Biochemist: The site on our target, a DUF1934 domain-containing protein from Bacillota, mixes greasy strand residues with charged loops. How can a nanobody cover the former while satisfying the latter?

The target sequence: MKTKIQLIDKISNQVIYEGKALIESDLSKEKLVFQDEERTYVWKVFEKGLIIETISEANVHLTLRQDHSTQGHIRTDFGQIDLQCRTTLYKIDKNYVEVVYELLQGKDSQNFHFILYKMNEEELHEIH

The starting nanobody: EVQLLESGGGEVQPGGSLRLSCAASGFTISDFNLSWYRQAPGKQREWVSTIDYYGNTTYAESVKGRFTISRDNAKNTLYLQMSSLRAEDTAVYYCAAWQLIIPPSGGGIVVELAYWGQGTLVTVKP

Predicted complex (target, then binder):
């Protein structure tokens, strides 16, 4: 099933994706798949956490759970790097996912703030 | 002139040990993630190990516990200490140096810069 979505980077206040996403739901999660010219994005939206995967020349996997330190990794043709993720906000609603997190590498960190809107109201089940 | 030059390959008995070196010139390895790869005849290239910019190490499952990656920034050299070698470790071993950009969007990670070497042959006798 396809729905129009908008992904906003709140740090820059820019829309970084607007278009259709394939949405698949089961009792435990909602999976959104969307793609631009260079990358495929997979967001797995759970009640208490988010998995972000990006498939390109660099394959990224992030597990994000509010108030937890979690693991992520980047896999490229040149190797794999492990990351630490710290999520300070994870909020979901019927047509809305918001996440604030940090990626940590050694002493350095980078902050992220995304909001994903679903522009067409599909049936969504509150999970658990 | 950027160069990565592998050395230390050779023949070894099963269960033996070997230390590979990868000497860099024309750039400073301390600014890079560094990896070892290998390619056996007729096989696809296989990632072996990475030491990232901050010194954290990762290993392919097939070599975990037997191989150790390290770097000496003062000598501008990457190492791979191999022990408990097996016939399936026979391959040409390559090193690579690479950097990433993690853009603010979080989804567009890009390999910015990559160099790689010519390889050194490791043969584990049957």
């Amino acid at each position: 099933m396809k729905t129009k979505i908008q992904l906003i980077d709140k740090i820059s206040n820019q829309v970084i994706y607007e278009g259709k996403a394939l949405i698949e739901s089961d009792l435990s999660k909602e999976k959104l798949v969307f793609q631009d010219e260079e990358r495929t994005y997979v967001w797995k939206v759970f009640e208490k956490g988010l998995i972000i995967e990006t498939i390109s020349e660099a394959n990224v996997h992030l597990t994000l759970r509010q108030d937890h330190s979690t693991q992520g990794h980047i896999r490229t043709d040149f190797g794999q790097i492990d990351l630490q993720c710290r999520t300070t906000l994870y909020k979901i609603d019927k047509n809305y996912v918001e996440v604030v997190y940090e990626l940590l590498q050694g002493k350095d960190s980078q902050n992220f703030h995304f909001i994903l809107y679903k522009m067409n109201e599909e049936e969504l089940h509150e999970i658990h | 002139e950027v160069q990565l030059l592998e050395s230390g390959g050779g023949e070894v008995q099963p269960g033996g040990s070997l230390r590979l070196s990868c000497a860099a010139s024309g750039f400073t390895i301390s600014d890079f993630n560094l990896s070892w790869y290998r390619q056996a005849p007729g096989k696809q290239r296989e990632w072996v190990s990475t030491i990232d910019y901050y010194g954290n190490t990762t290993y392919a499952e097939s070599v975990k516990g037997r191989f150790t990656i390290s770097r000496d920034n003062a000598k501008n050299t990457l190492y791979l200490q191999m022990s408990s070698l097996r016939a399936e470790d026979t391959a040409v071993y390559y090193c690579a140096a690479w950097q990433l950009i993690i853009p603010p969007s979080g989804g567009g990670i890009v390999v910015e810069l990559a160099y790689w070497g010519q390889g050194t042959l490791v043969t584990v006798k049957p």

Structural biologist: All structures and binding changes here are computed, with no measurement to confirm them. Numbering runs sequentially along each chain, not by an antibody scheme. Each variant is built on and compared with the best so far, the working design.

Biochemist: Does mutating leucine 100 to serine, in the nanobody's CDR3, lose or gain affinity?

Structural biologist: It loses predicted affinity. Leu100 rests against target Ile74 and Ile81, and small, polar serine probably cannot replace that hydrophobic contact. The variant has no reliable pose, so leucine stays.

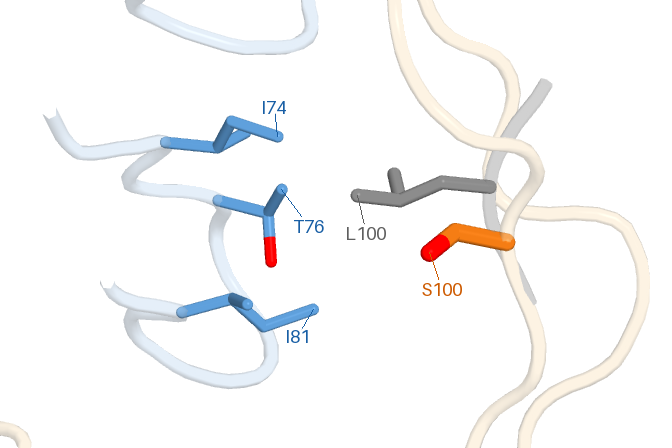
Leucine 100 to serine near target Ile74 and Ile81, with the old side chain gray, the new orange and the target's residues blue. Each close-up shows one of several predicted models, with close polar atoms joined by dashes; some don't hold up in repeat predictions, and the text doesn't count them.

Biochemist: Tell me if proline 103 to leucine, in CDR3, compromises binding.

Structural biologist: No, predicted binding is about the same. Either residue only grazes target Gln110. Framework Tyr37 gains contacts with target Thr76 and Gly79, without evident benefit, and proline stays.

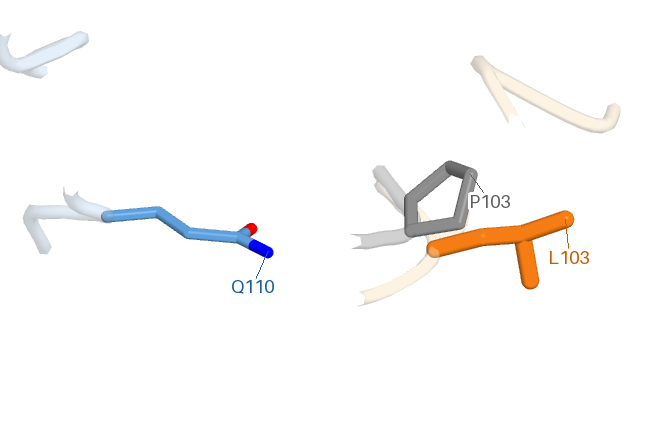
Proline 103 to leucine beside target Gln110.

Biochemist: Do tryptophan 98 to tyrosine and proline 104 to histidine, both in CDR3, strengthen or weaken the complex?

Structural biologist: They weaken it in the prediction. Trp98 hydrogen-bonds to the target's Phe78 backbone and covers its Phe78, Gly79 and Ile81, whereas Pro104 hardly engages. The variant cannot be placed confidently, and neither mutation can be blamed alone.

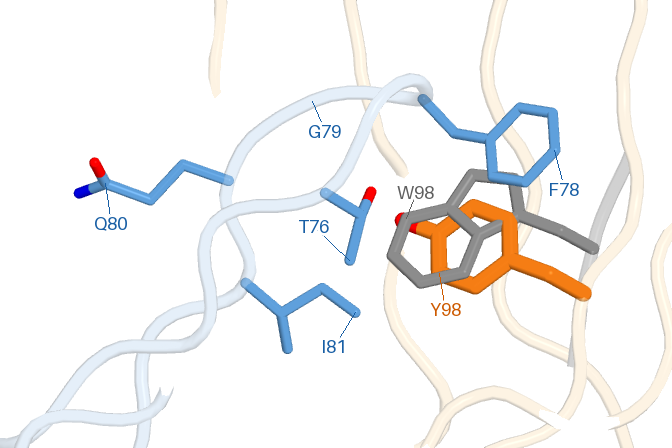
Tryptophan 98 to tyrosine near target Phe78 and Ile81.

Biochemist: Does binding improve with asparagine 33 to leucine in CDR1 plus glycine 108 to arginine in CDR3?

Structural biologist: No, predicted binding declines. The original residues merely brush target Ile81 and Arg39, respectively. Arginine might be repelled by that Arg39, but without a trustworthy pose the cause stays open.

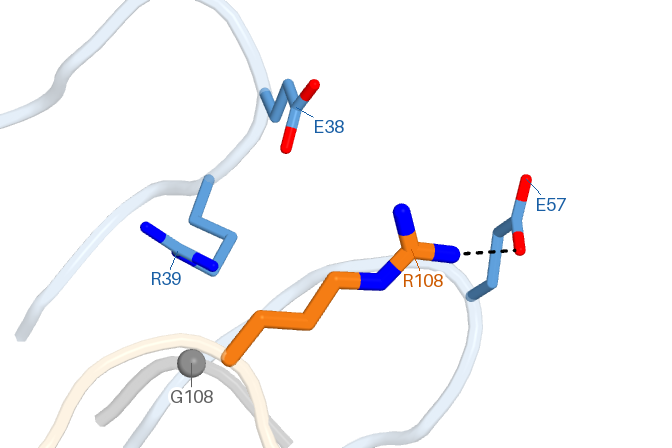
Glycine 108 to arginine near target Arg39 and Glu57.

Biochemist: Is affinity lost or gained with aspartate 52 to isoleucine in CDR2 and glycine 106 to proline in CDR3?

Structural biologist: A large gain is predicted, and this becomes the working design. Binder position 52 still contacts target Ile81. Where glycine skimmed the surface, Pro106 nestles among target Leu7, Tyr41, Trp43, Ile52 and Phe114. Neighboring binder Ser105 and Gly107 gain hydrogen bonds to target Tyr41 and Thr54, respectively. Filling that hydrophobic pocket plausibly helps, though the mutations arrive together.

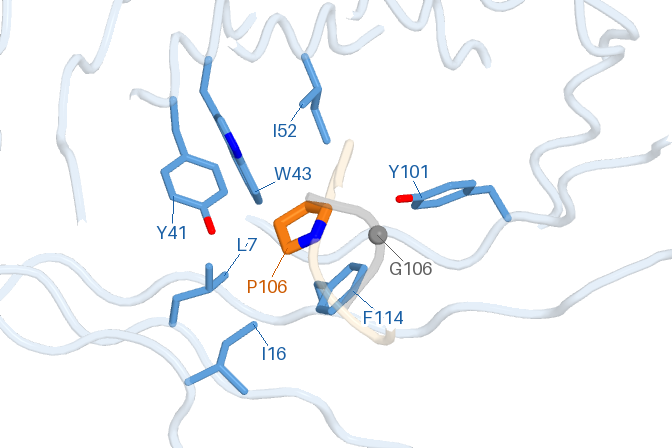
Glycine 106 to proline with target Leu7, Tyr41, Trp43 and Phe114.

Biochemist: Does tryptophan 98 to tyrosine alone compromise binding?

Structural biologist: Yes, severely, in the prediction. Tyrosine still meets target Phe78 and Ile81, while binder Val111 loses target Thr76. The smaller ring may fill the space less well, but the contacts hardly explain so large a drop.

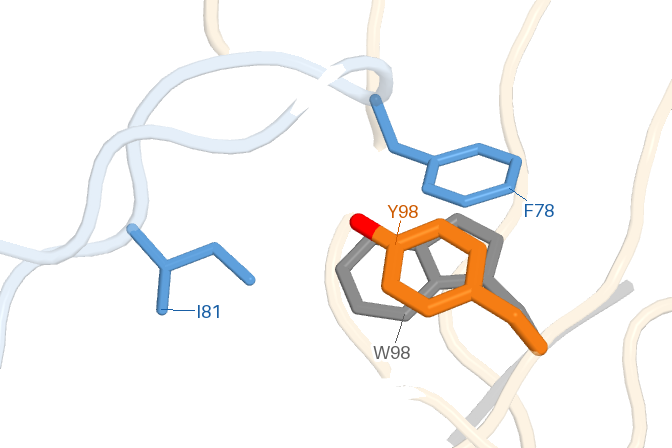
Tryptophan 98 to tyrosine beside target Phe78 and Ile81.

Biochemist: Does isoleucine 102 to serine, in CDR3, strengthen or weaken the complex?

Structural biologist: It greatly weakens the modelled complex. Serine still hydrogen-bonds to target Gln110 but gives up isoleucine's packing against target Leu103 and Phe112. Binder Pro106 also slips from target Trp43 and Ile52, suggesting that Ile102 helps seat the loop.

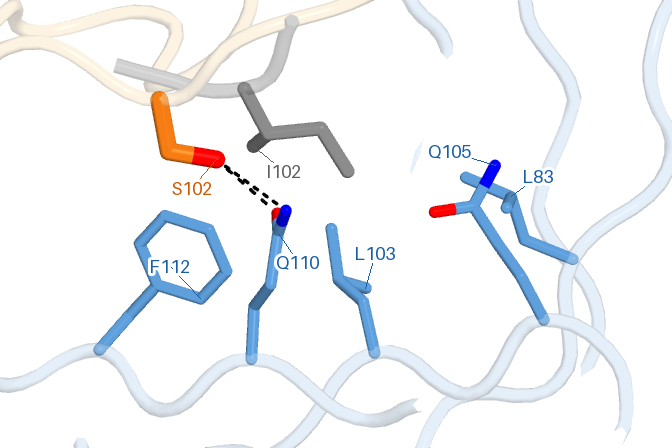
Isoleucine 102 to serine near target Leu103, Gln110 and Phe112.

Biochemist: Does isoleucine 52 to threonine, in CDR2, improve on the working design?

Structural biologist: Yes, predicted binding improves, and threonine is carried forward. Both residues lie against target Ile81, and binder Ile102 loses its packing with target Gln110, so contacts don't explain the gain. Perhaps a small, neutral, partly polar side chain suits this spot.

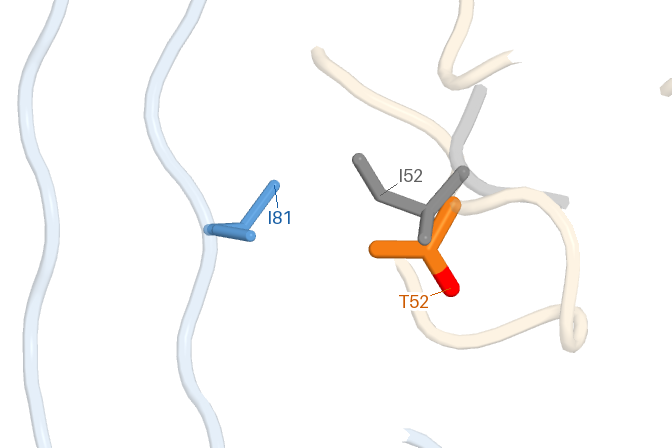
Isoleucine 52 to threonine beside target Ile81.

Biochemist: Do proline 104 to leucine and valine 110 to arginine, in CDR3, lose or gain affinity?

Structural biologist: They lose computed affinity. Leu104 engages target Phe112 more than proline does, and Arg110, like valine, only brushes target Glu57. Binder Ser105 switches its hydrogen bond from target Tyr41 to Arg39, possibly reflecting a less favorable loop shape.

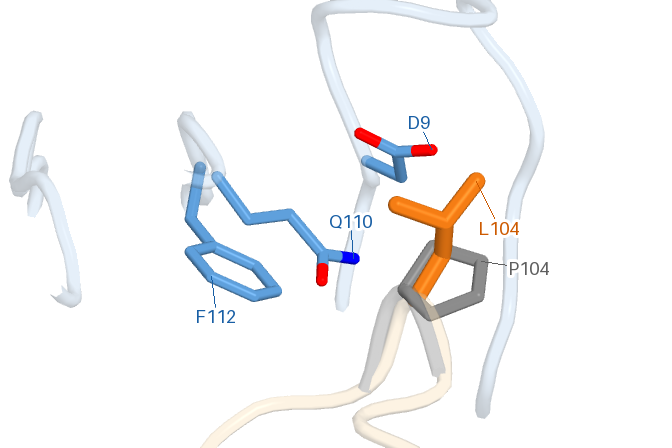
Proline 104 to leucine near target Asp9, Gln110 and Phe112.

Biochemist: Tell me if alanine 114 to tryptophan, in CDR3, compromises binding.

Structural biologist: Yes, it is predicted to. Alanine fits against target Phe78, while tryptophan finds no stable contact. Framework Tyr37 also loses hydrogen bonds to the target backbone at Asp77 and Gly79, so the bulk probably disturbs the fit around that loop.

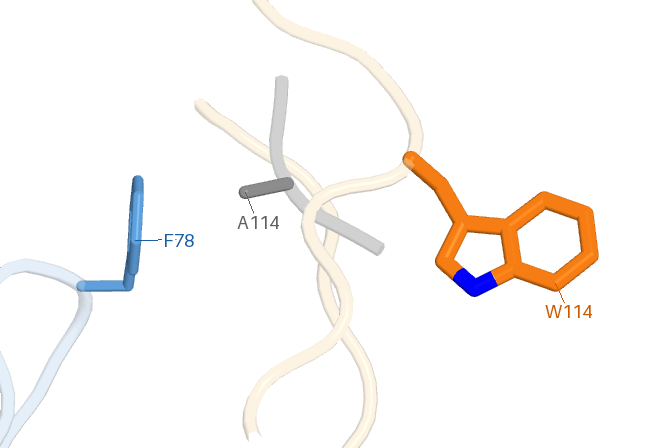
Alanine 114 to tryptophan beside target Phe78.

Biochemist: In CDR2, do tyrosine 54 to methionine and threonine 58 to tryptophan strengthen or weaken the complex?

Structural biologist: They are expected to weaken it greatly. Tyr54 and Thr58 hydrogen-bond to the target backbone at Asp82 and Gln80, respectively. Removing their hydroxyls may break those bonds, although no dependable pose emerges to show it.

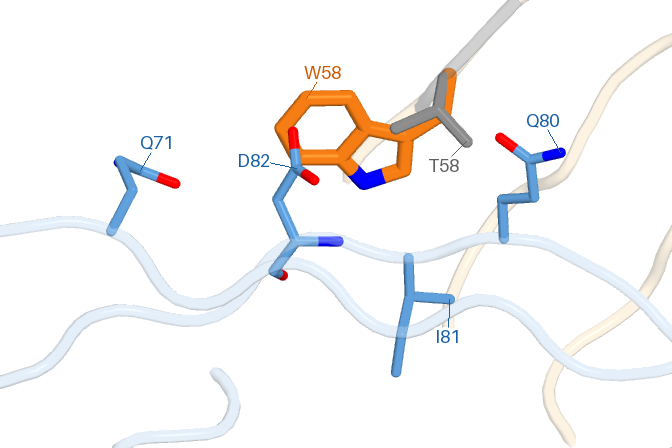
Threonine 58 to tryptophan near target Gln80 and Asp82, with the variant laid onto the earlier design's pose.

Biochemist: Is binding better with proline 103 to alanine and serine 105 to aspartate, in CDR3?

Structural biologist: No, modelled binding declines. Binder position 103 remains peripheral. Asp105 trades serine's hydrogen bond to target Tyr41 for a salt bridge with target Arg39, and the backbone bond to target Thr54 moves from binder Gly107 to Pro106. The charge pair apparently doesn't repay these changes.

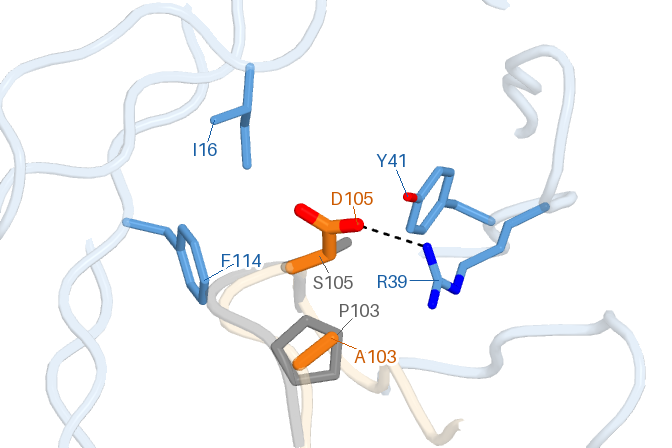
Serine 105 to aspartate and proline 103 to alanine near target Arg39 and Tyr41.

Biochemist: Do proline 106 to isoleucine and isoleucine 109 to valine, in CDR3, lose or gain affinity?

Structural biologist: They lose a great deal of predicted affinity. Ile106 reaches target Ile16 but lacks proline's contacts with target Trp43, Ile52 and Phe114, while the shorter Val109 misses target Ala58. Either packing loss could contribute.

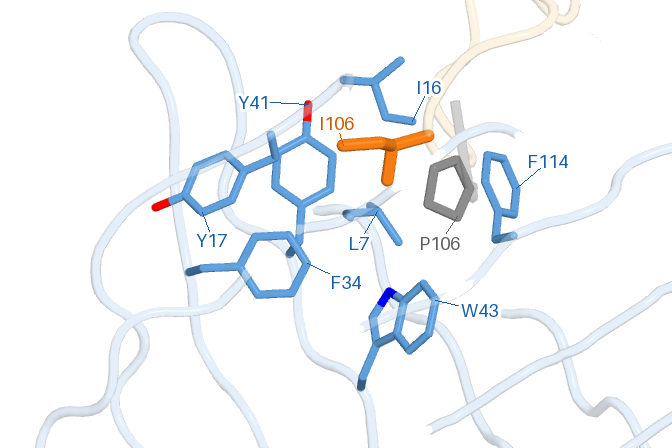
Proline 106 to isoleucine with target Leu7, Ile16, Tyr41 and Trp43.

Biochemist: Does serine 35 to arginine in CDR1, with tyrosine 54 to tryptophan in CDR2, compromise binding?

Structural biologist: Yes, predicted binding falls sharply. Ser35 and Tyr54 hydrogen-bond to the target backbone at Phe78 and Asp82, respectively. Larger replacements may not fit, but the variant's placement is too uncertain to tell.

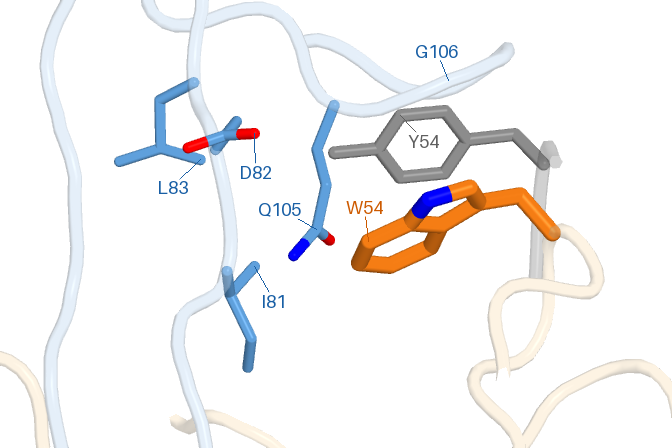
Tyrosine 54 to tryptophan near target Asp82, Gln105 and Gly106.

Biochemist: Does glycine 107 to histidine, in CDR3, strengthen or weaken the complex?

Structural biologist: It greatly weakens the computed complex. Glycine's backbone bond to target Thr54 disappears, and histidine makes only glancing contacts. Binder Pro106 loses target Trp43 and Ile52, suggesting that the seated loop has no room for this ring.

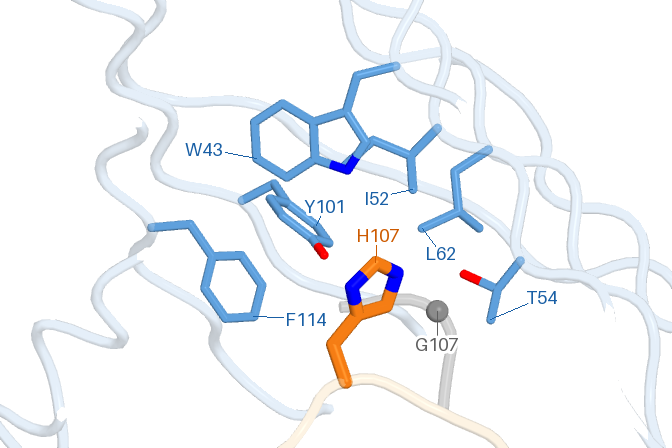
Glycine 107 to histidine near target Trp43, Ile52 and Thr54, with the old binder laid onto the new pose.

Biochemist: Does valine 111 to asparagine, in CDR3, improve binding?

Structural biologist: No, a steep decline is predicted. Valine lies against target Thr76 and Phe78 while its backbone bonds to target Glu57. Asparagine holds none of these, probably because its amide suits the nonpolar contact poorly.

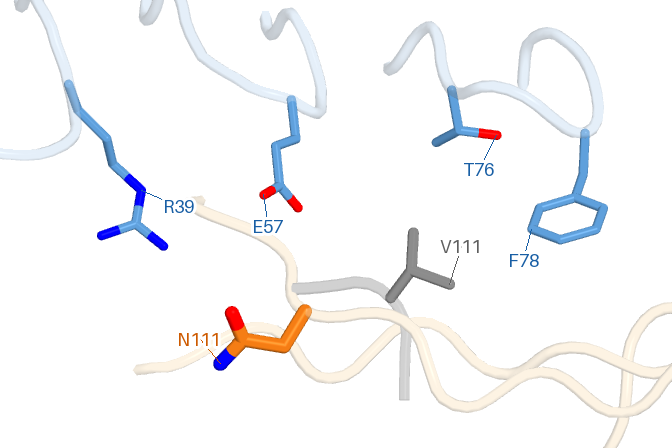
Valine 111 to asparagine near target Glu57, Thr76 and Phe78.

Biochemist: Does proline 106 to valine lose or gain affinity?

Structural biologist: It loses predicted affinity heavily. Valine retains most pocket contacts but misses target Leu7, and binder Ser105 loses its bond to target Tyr41. Since valine is also hydrophobic, proline's ring shape and backbone constraint probably matter.

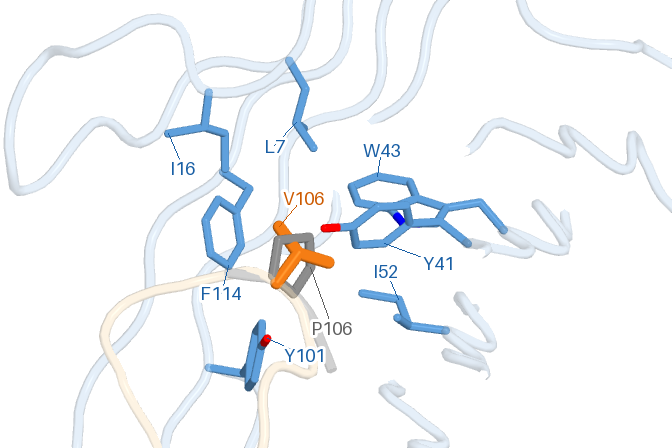
Proline 106 to valine with target Leu7, Tyr41, Trp43 and Phe114.

Biochemist: Which design is best overall?

Structural biologist: The one carrying aspartate 52 to threonine and glycine 106 to proline, predicted to bind far better than the start, with a confidently modelled interface.

Its sequence: EVQLLESGGGEVQPGGSLRLSCAASGFTISDFNLSWYRQAPGKQREWVSTITYYGNTTYAESVKGRFTISRDNAKNTLYLQMSSLRAEDTAVYYCAAWQLIIPPSPGGIVVELAYWGQGTLVTVKP

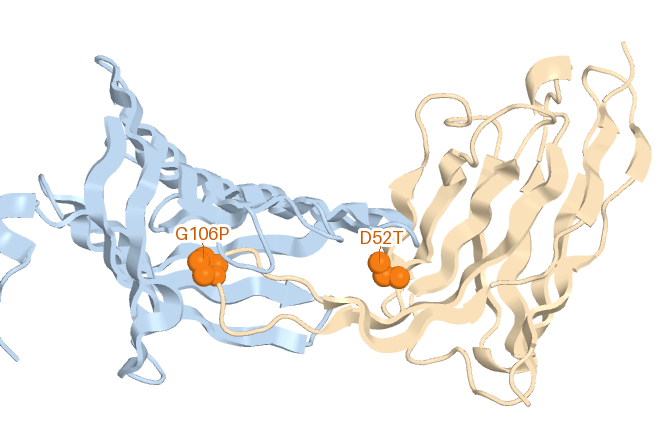
The whole final complex, target pale blue and binder pale orange, with side chains that differ from the start as orange spheres.

Biochemist: So what does this target want from a binder?

Structural biologist: The predictions favor a CDR3 that sets Pro106 into the target's pocket around Tyr41 and Trp43, flanked by hydrogen-bonding Ser105 and compact Gly107. They favor hydrophobic support from binder Ile102 against target Leu103 and Phe112, and from large Trp98, branched Val111 and small Ala114 around target Phe78. In CDR2 they prefer threonine to isoleucine at 52. Hydroxyls at binder positions 35, 54 and 58 appear useful for bonding to the target backbone, though that evidence comes from paired mutations.

They disfavor small polar replacements at binder positions 100, 102 and 111, bulk at 107 or 114, a smaller ring at 98, and a branched side chain in place of Pro106.